# Editing a minibinder against MazF

The target is MazF, the toxin of the bacterial MazE–MazF toxin–antitoxin pair.

Target sequence: MERFVKGDVVVVPFPFSDLSTVKRRPALVVAAPGGDDIILCQITSQQIRDRYAVGITEADFTEGTLRKSSNVRPNRLFSASTNLILYRAGHLNDPAVTSVIDRIIEILQAE

The binder is a 71-residue helical miniprotein that starts as: NNLSPAEERALVRRVRRFMRFAEKPLKEEKDPALRARLKAGYREEVILFFKEAGASEKLMQKYLAEFDKIN

Modelled complex:
């Protein structure tokens, strides 16, 4: 199975145990610290109410794309096993990835 | 088709970009069972591009036929 790196956009099932009715959710790999786990940041095409969302468009991808313009949600971090990833859907350019990580750092450092 | 000409052009461009992206992972996966599963996953993604956009069946089938030729 392919190894995943920071900047990859991957697709994960939701919920993971019933693929026949599962919604697919895109997520950004923000860290791959080693082993089988990676740190992901949720991506959504829904209208965003929070101030931390980072908009991404087709222009932000170096490879692949998503079905529609979307938002990365730096306040929606989670870790997952790479075994849960259905496939890689693309890769974001370095400026877009940096913008997300800067926003995550901002969130973690806020008082 | 419920799409304006501009919307259809944008959809097709994104679908072609996704299909080009999918070629390398499919070519590089040497295990036939894993490659088939990966191709099925990408095929479902192509279907969703068209279905979510409200595109015609004819347009979708054109691009699925092209996708199915990827080795």
């Amino acid at each position: 199975m392919e190894r995943f790196v920071k900047g990859d956009v991957v697709v994960v099932p939701f919920p993971f145990s019933d693929l026949s009715t599962v919604k697919r959710r895109p997520a950004l790999v923000v860290a791959a610290p080693g082993g089988d786990d990676i740190i992901l940041c949720q991506i959504t095409s829904q209208q965003i109410r929070d101030r931390y969302a980072v908009g991404i468009t087709e222009a932000d991808f170096t490879e692949g794309t998503l079905r529609k313009s979307s938002n990365v949600r730096p306040n929606r971090l989670f870790s997952a096993s790479t075994n849960l990833i259905l496939y890689r859907a693309g890769h974001l350019n370095d400026p877009a990835v940096t913008s997300v990580i800067d926003r995550i750092i901002e969130i973690l450092q806020a008082e | 088709n419920n799409l304006s000409p501009a919307e259809e052009r944008a959809l097709v461009r994104r679908v072609r970009r996704f299909m080009r992206f999918a070629e390398k992972p499919l070519k590089e996966e040497k295990d036939p069972a894993l490659r088939a599963r990966l191709k099925a996953g990408y095929r479902e993604e192509v279907i969703l591009f068209f279905k979510e956009a409200g595109a015609s069946e004819k347009l979708m089938q054109k691009y699925l036929a092209e996708f199915d030729k990827i080795n």

The site on MazF includes the helix residue E58, a loop from F61 to K68, and the strand residues R24 and L86 to A89. All structures and binding outcomes here are computed predictions, not measurements.

Each trial edits the parent sequence, the best design so far, and is compared with it. Only improvements are carried forward.

## Trial 1: R17Q

Is R17Q a neutral edit as far as binding goes?

Prediction: No, it is detrimental. In binder helix 1, R17 forms a salt bridge with target E58 and hydrogen bonds to the target backbone at F61 and G64. With glutamine, the binder cannot be placed reliably, which suggests that arginine's charge or reach matters.

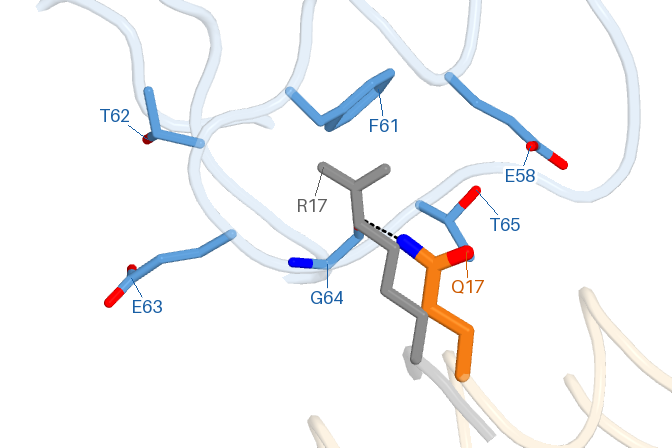
R17Q, with the old side chain gray, the new one orange, and target E58 and F61 to T65 blue. Here and below, any dashes link polar atoms that lie close in one sampled model; a bond that most other predictions lack is treated as absent in the text.

## Trial 2: R14K

What should we expect R14K to do to binding?

Prediction: Essentially nothing, so R14 stays. This helix 1 arginine lies against target E58 and hydrogen bonds to the backbone of target R67. Lysine only grazes that region, so keeping a flexible, positive side chain may be enough.

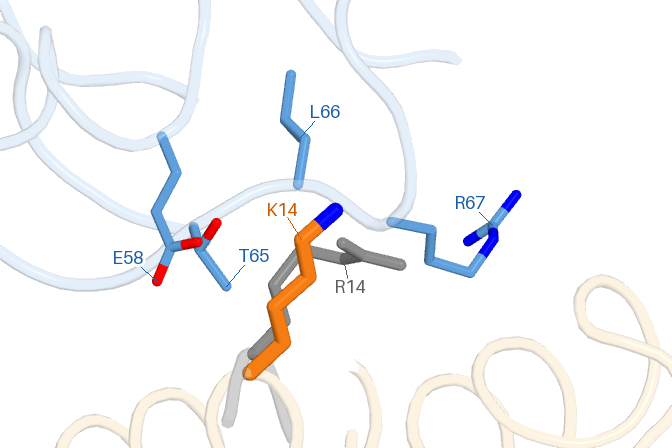
R14K beside target E58, T65, L66 and R67.

## Trial 3: Y42Q

Is it true that Y42Q leaves binding unaffected?

Prediction: No, binding drops. Y42, in binder helix 2, rests on target Y87 and hydrogen bonds to the backbone of target R88. The glutamine variant gives no dependable complex. Glutamine can form hydrogen bonds too, so the missing ring is a plausible cause.

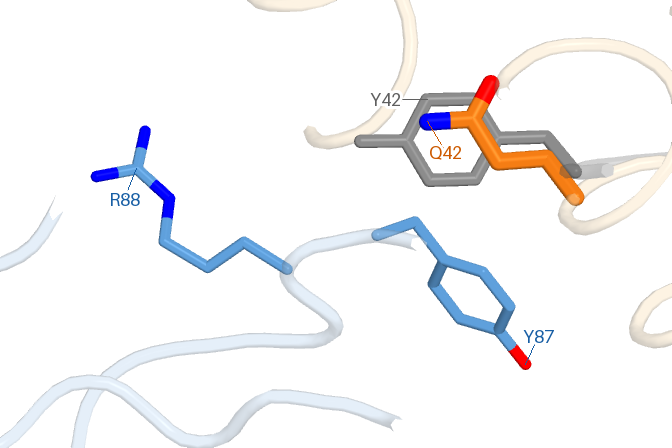
Y42Q beside target Y87 and R88.

## Trial 4: F21W and L48E

Do F21W and L48E together compromise recognition of the target?

Prediction: Yes, recognition suffers. F21 in helix 1 fits against target E63, G64 and R88 to G90, while L48 in helix 2 leans on target R67. The edited binder's placement is uncertain. Tryptophan may be too bulky, or glutamate a poor packing partner, but we cannot separate the two.

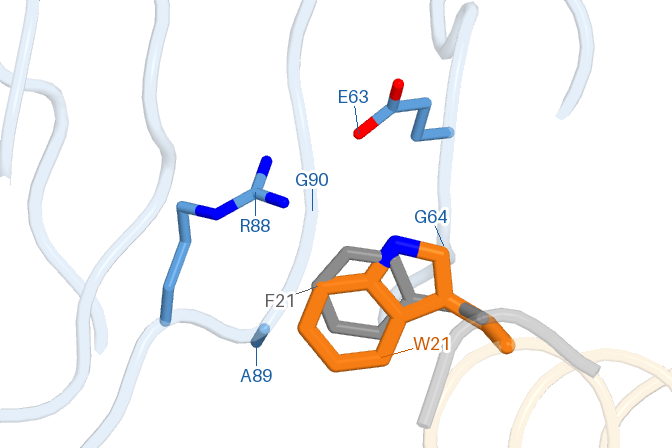
F21W among target E63, G64, R88, A89 and G90.

## Trial 5: G41L and Y42L

What is the effect of G41L with Y42L on binding?

Prediction: Negative. In helix 2, the G41 backbone hydrogen bonds to target R24, and Y42 engages target Y87 and R88. With both leucines, no convincing arrangement emerges. Added bulk at 41, loss of the ring at 42, or both could be responsible.

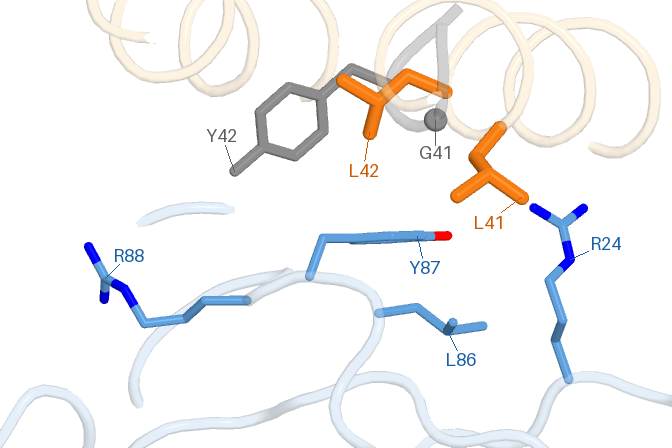
G41L and Y42L near target R24, L86, Y87 and R88.

## Trial 6: L48G

Is L48G neutral for binding?

Prediction: No, it is beneficial, and G48 enters the parent sequence. Leucine lies against target R67, whereas glycine hardly reaches it. The contacts do not explain the gain, and glycine usually makes a helix less stable.

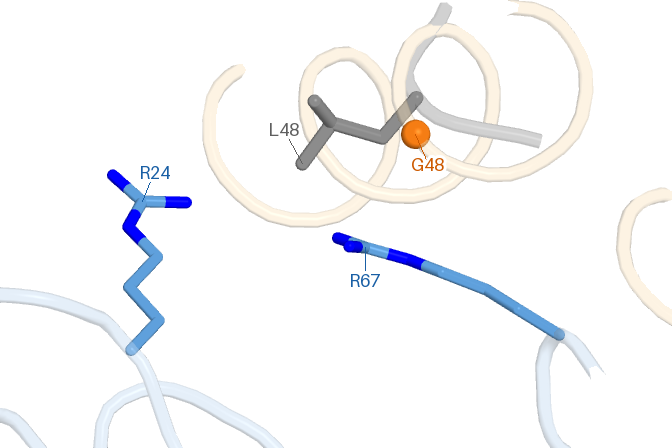
L48G near target R24 and R67.

## Trial 7: F49Y and E52D

What is the expected effect of F49Y with E52D?

Prediction: Diminished binding, so neither is kept. In helix 2, Y49 retains phenylalanine's contacts with target T65, L66 and R67 and adds a hydrogen bond to the T65 backbone. The shorter D52 keeps the salt bridge to target R67 but no longer lies along it. Binder R17 also loses a hydrogen bond to the backbone of target E58. These losses may outweigh the new bond, though neither edit can be singled out.

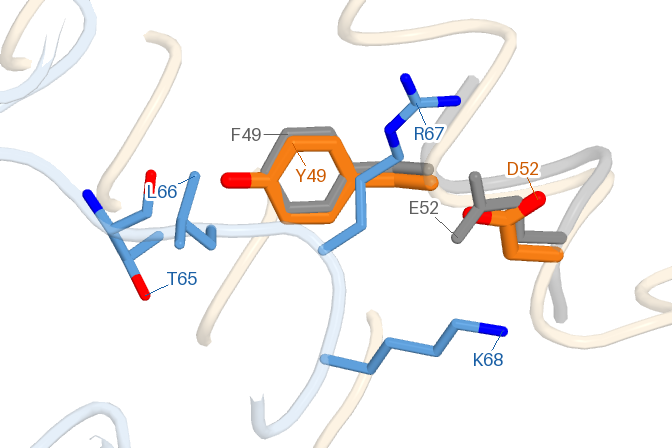
F49Y and E52D beside target T65 to K68.

## Trial 8: Y42F

Would Y42F leave binding as it is?

Prediction: Yes, essentially, and the parent sequence keeps Y42. Phenylalanine still rests on target Y87 but lacks the hydroxyl that bonds to the backbone of target R88. Set beside Y42Q, this suggests that the ring matters more than the hydrogen bond.

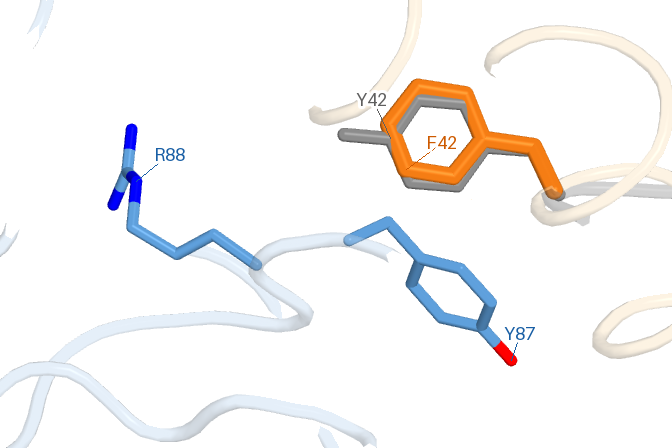
Y42F beside target Y87 and R88.

## Trial 9: E44W

Does E44W compromise recognition?

Prediction: No, recognition is about the same, and E44 stays. At this helix 2 position, both glutamate and tryptophan lie against target R24. Arginine can pair with either an acid or an aromatic face, which may explain the tolerance.

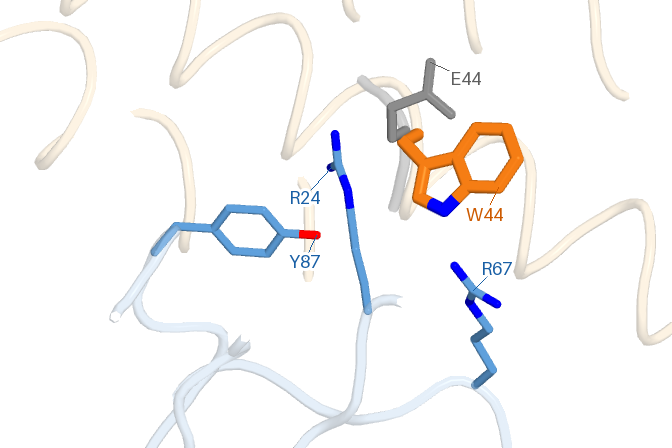
E44W near target R24, R67 and Y87.

## Trial 10: G48W and F49W

How would you sum up the effect of G48W with F49W?

Prediction: Strongly negative. G48 only skims target R67, while F49 fits against target T65 to R67. With tryptophan at both positions, the binder finds no reliable fit. Neighbouring large rings may crowd this loop, although either alone could be at fault.

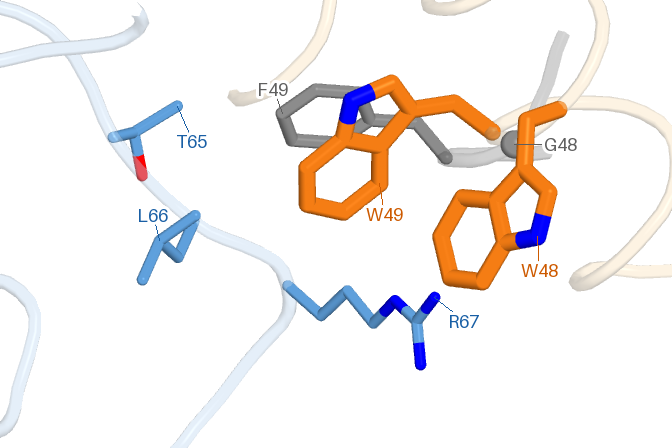
G48W and F49W beside target T65, L66 and R67.

## Trial 11: L38Y

As far as binding goes, is L38Y neutral?

Prediction: No, it helps, and Y38 joins the parent sequence. In helix 2, L38 only brushes target L86 and Y87, whereas tyrosine settles against both, probably because its ring offers a broader surface.

Elsewhere, binder E29 gains a salt bridge with target R3, and binder R37 gains hydrogen bonds to the target backbone at N83 and I85. In exchange, binder R14 loses its packing against target E58, and binder R17 its bonds to the target backbone at E58 and F61. The benefit may reflect this wider shift as well.

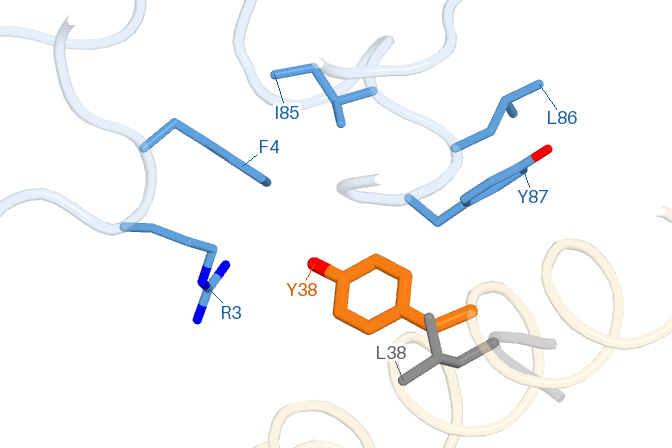
L38Y near target R3, F4, I85, L86 and Y87.

## Trial 12: F18M

What do we expect from F18M?

Prediction: Weaker binding, so F18 stays. Both side chains make only glancing contact with target T65 and A89, so the contacts leave the loss unexplained. Perhaps the rigid ring helps position helix 1.

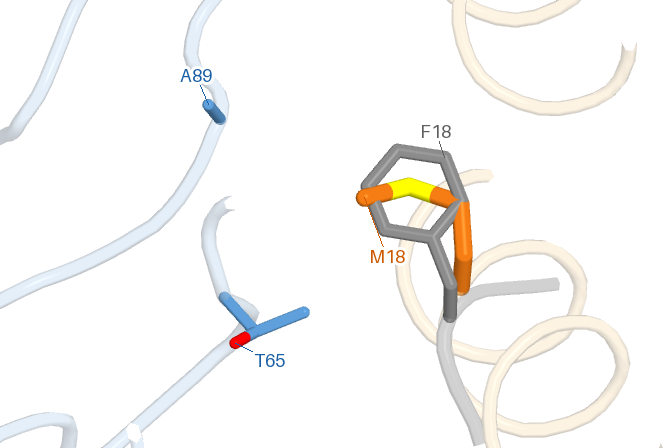
F18M near target T65 and A89.

## Trial 13: F21N and F67L

Is it true that F21N with F67L makes no difference to binding?

Prediction: No, binding rises, and both edits are carried forward. N21 gives up much of phenylalanine's packing but still meets target G64. It hydrogen bonds to target R88, through side chain and backbone, and to the backbone of target A89. Nearby, binder R17 gains bonds to the target backbone at F61 and G64 and settles against G64.

Binder position 67, in helix 3, has no lasting target contact before or after. The new polar contacts are a tempting explanation, but F67L could act through the fold, so the credit belongs to the pair.

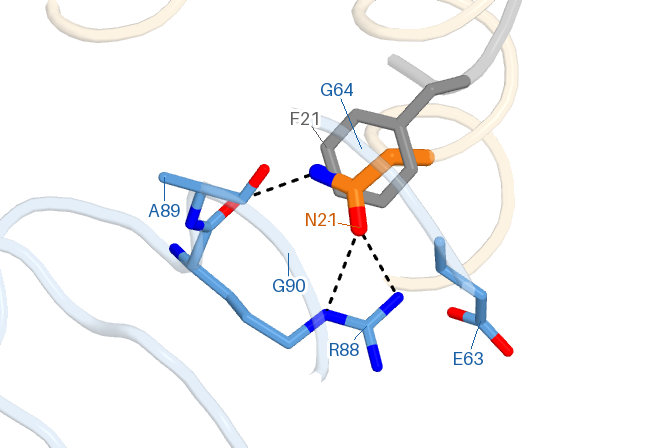
F21N among target E63, G64, R88, A89 and G90.

## Trial 14: R14Y

Is recognition compromised by R14Y?

Prediction: Yes, severely. R14 now forms a salt bridge with target E58 and hydrogen bonds to the target backbone at L66 and R67. Tyrosine touches E58 and hydrogen bonds to it, but gives up the charge and the bonds to the loop. Since lysine is tolerated in trial 2, positive charge looks important here.

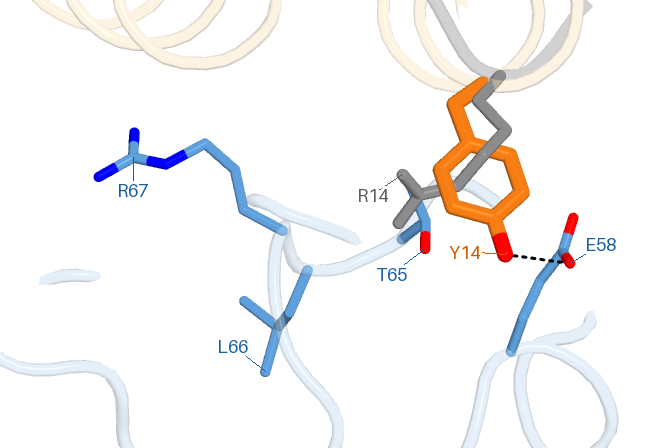
R14Y beside target E58, T65, L66 and R67.

## Trial 15: R17D and Y42F

Briefly, what is the effect of R17D with Y42F?

Prediction: Strongly negative. R17 bonds to the target backbone at F61 and G64, and Y42 engages target Y87 and R88. After the edits, no trustworthy complex emerges. Y42F alone is neutral in an earlier parent sequence, so suspicion falls on R17D: aspartate cannot donate arginine's hydrogen bonds and may repel target E58.

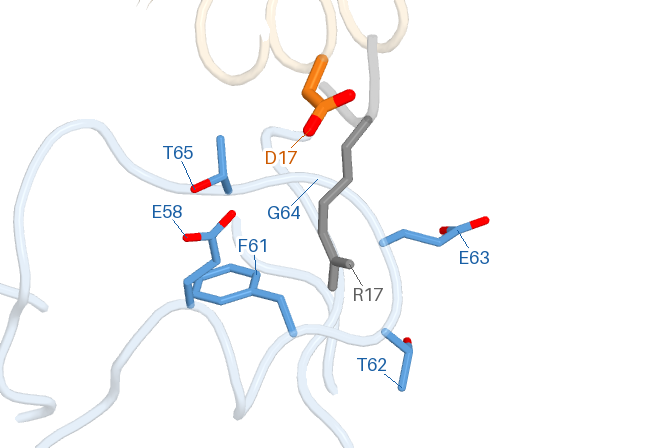
R17D beside target E58 and F61 to T65.

## Trial 16: N21G and G48L

Is the combination of N21G and G48L neutral for binding?

Prediction: No, it is beneficial, and both edits are kept. G21 retains only its backbone hydrogen bond to target R88, while the restored L48 leans on target R67 again. Binder F18 and P25 settle against target T65 and R88 respectively, and binder R17 regains its bond to the backbone of target E58. Binder R17, E45 and F49 lose packing against target G64, R67 and T65 respectively.

Glycine may let helix 1 sit closer, but the edits are not tested separately here. The return of leucine cautions us against reading trial 6 as a general preference for glycine at 48.

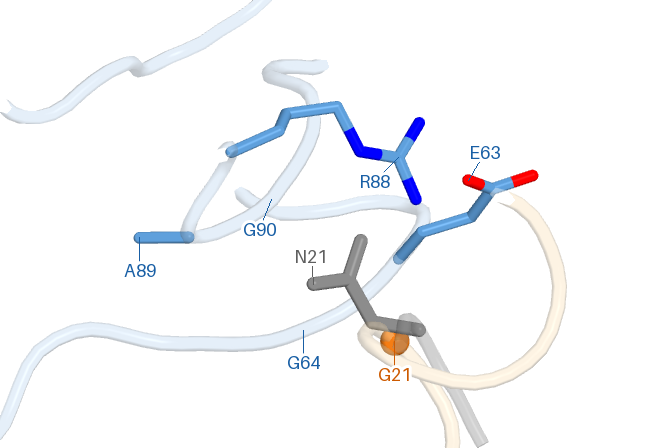
N21G among target E63, G64, R88, A89 and G90.

## The resulting design

The best design overall is: NNLSPAEERALVRRVRRFMRGAEKPLKEEKDPALRARYKAGYREEVILFFKEAGASEKLMQKYLAELDKIN

It differs from the start by F21G, L38Y and F67L. It is predicted to be a far better binder, and its interface is modelled with confidence.

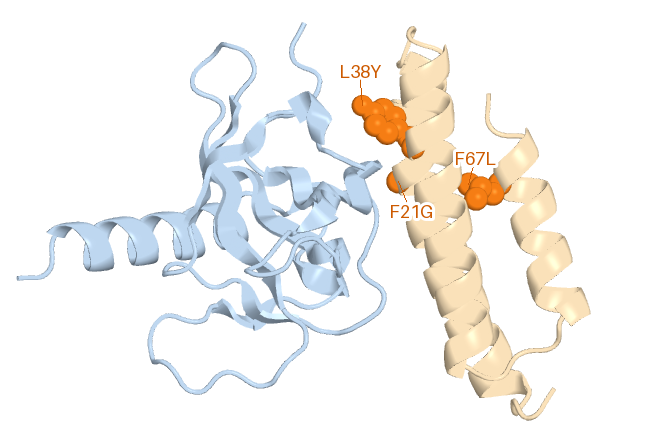
The final complex, with the target pale blue, the binder pale orange, and side chains that differ from the start as orange spheres.

## What does MazF want from a binder?

On binder helix 1, the predictions favor long, positive side chains at 14 and 17, facing target E58 and the adjoining loop backbone. They prefer phenylalanine to methionine at 18. The better designs have a smaller residue at 21 that hydrogen bonds to target R88, though that evidence comes from paired edits.

On helix 2, they favor aromatic rings at 38 and 42, against the target strand around Y87. Binder E45, F49 and E52 remain around target R67, supplying negative charge and packing. Position 44 accepts glutamate or tryptophan, and 48 takes leucine or glycine depending on context.

The predictions argue against removing the positive charge at 14 or 17, losing the ring at 42, combining F49Y with E52D or F21W with L48E, and placing tryptophan at both 48 and 49.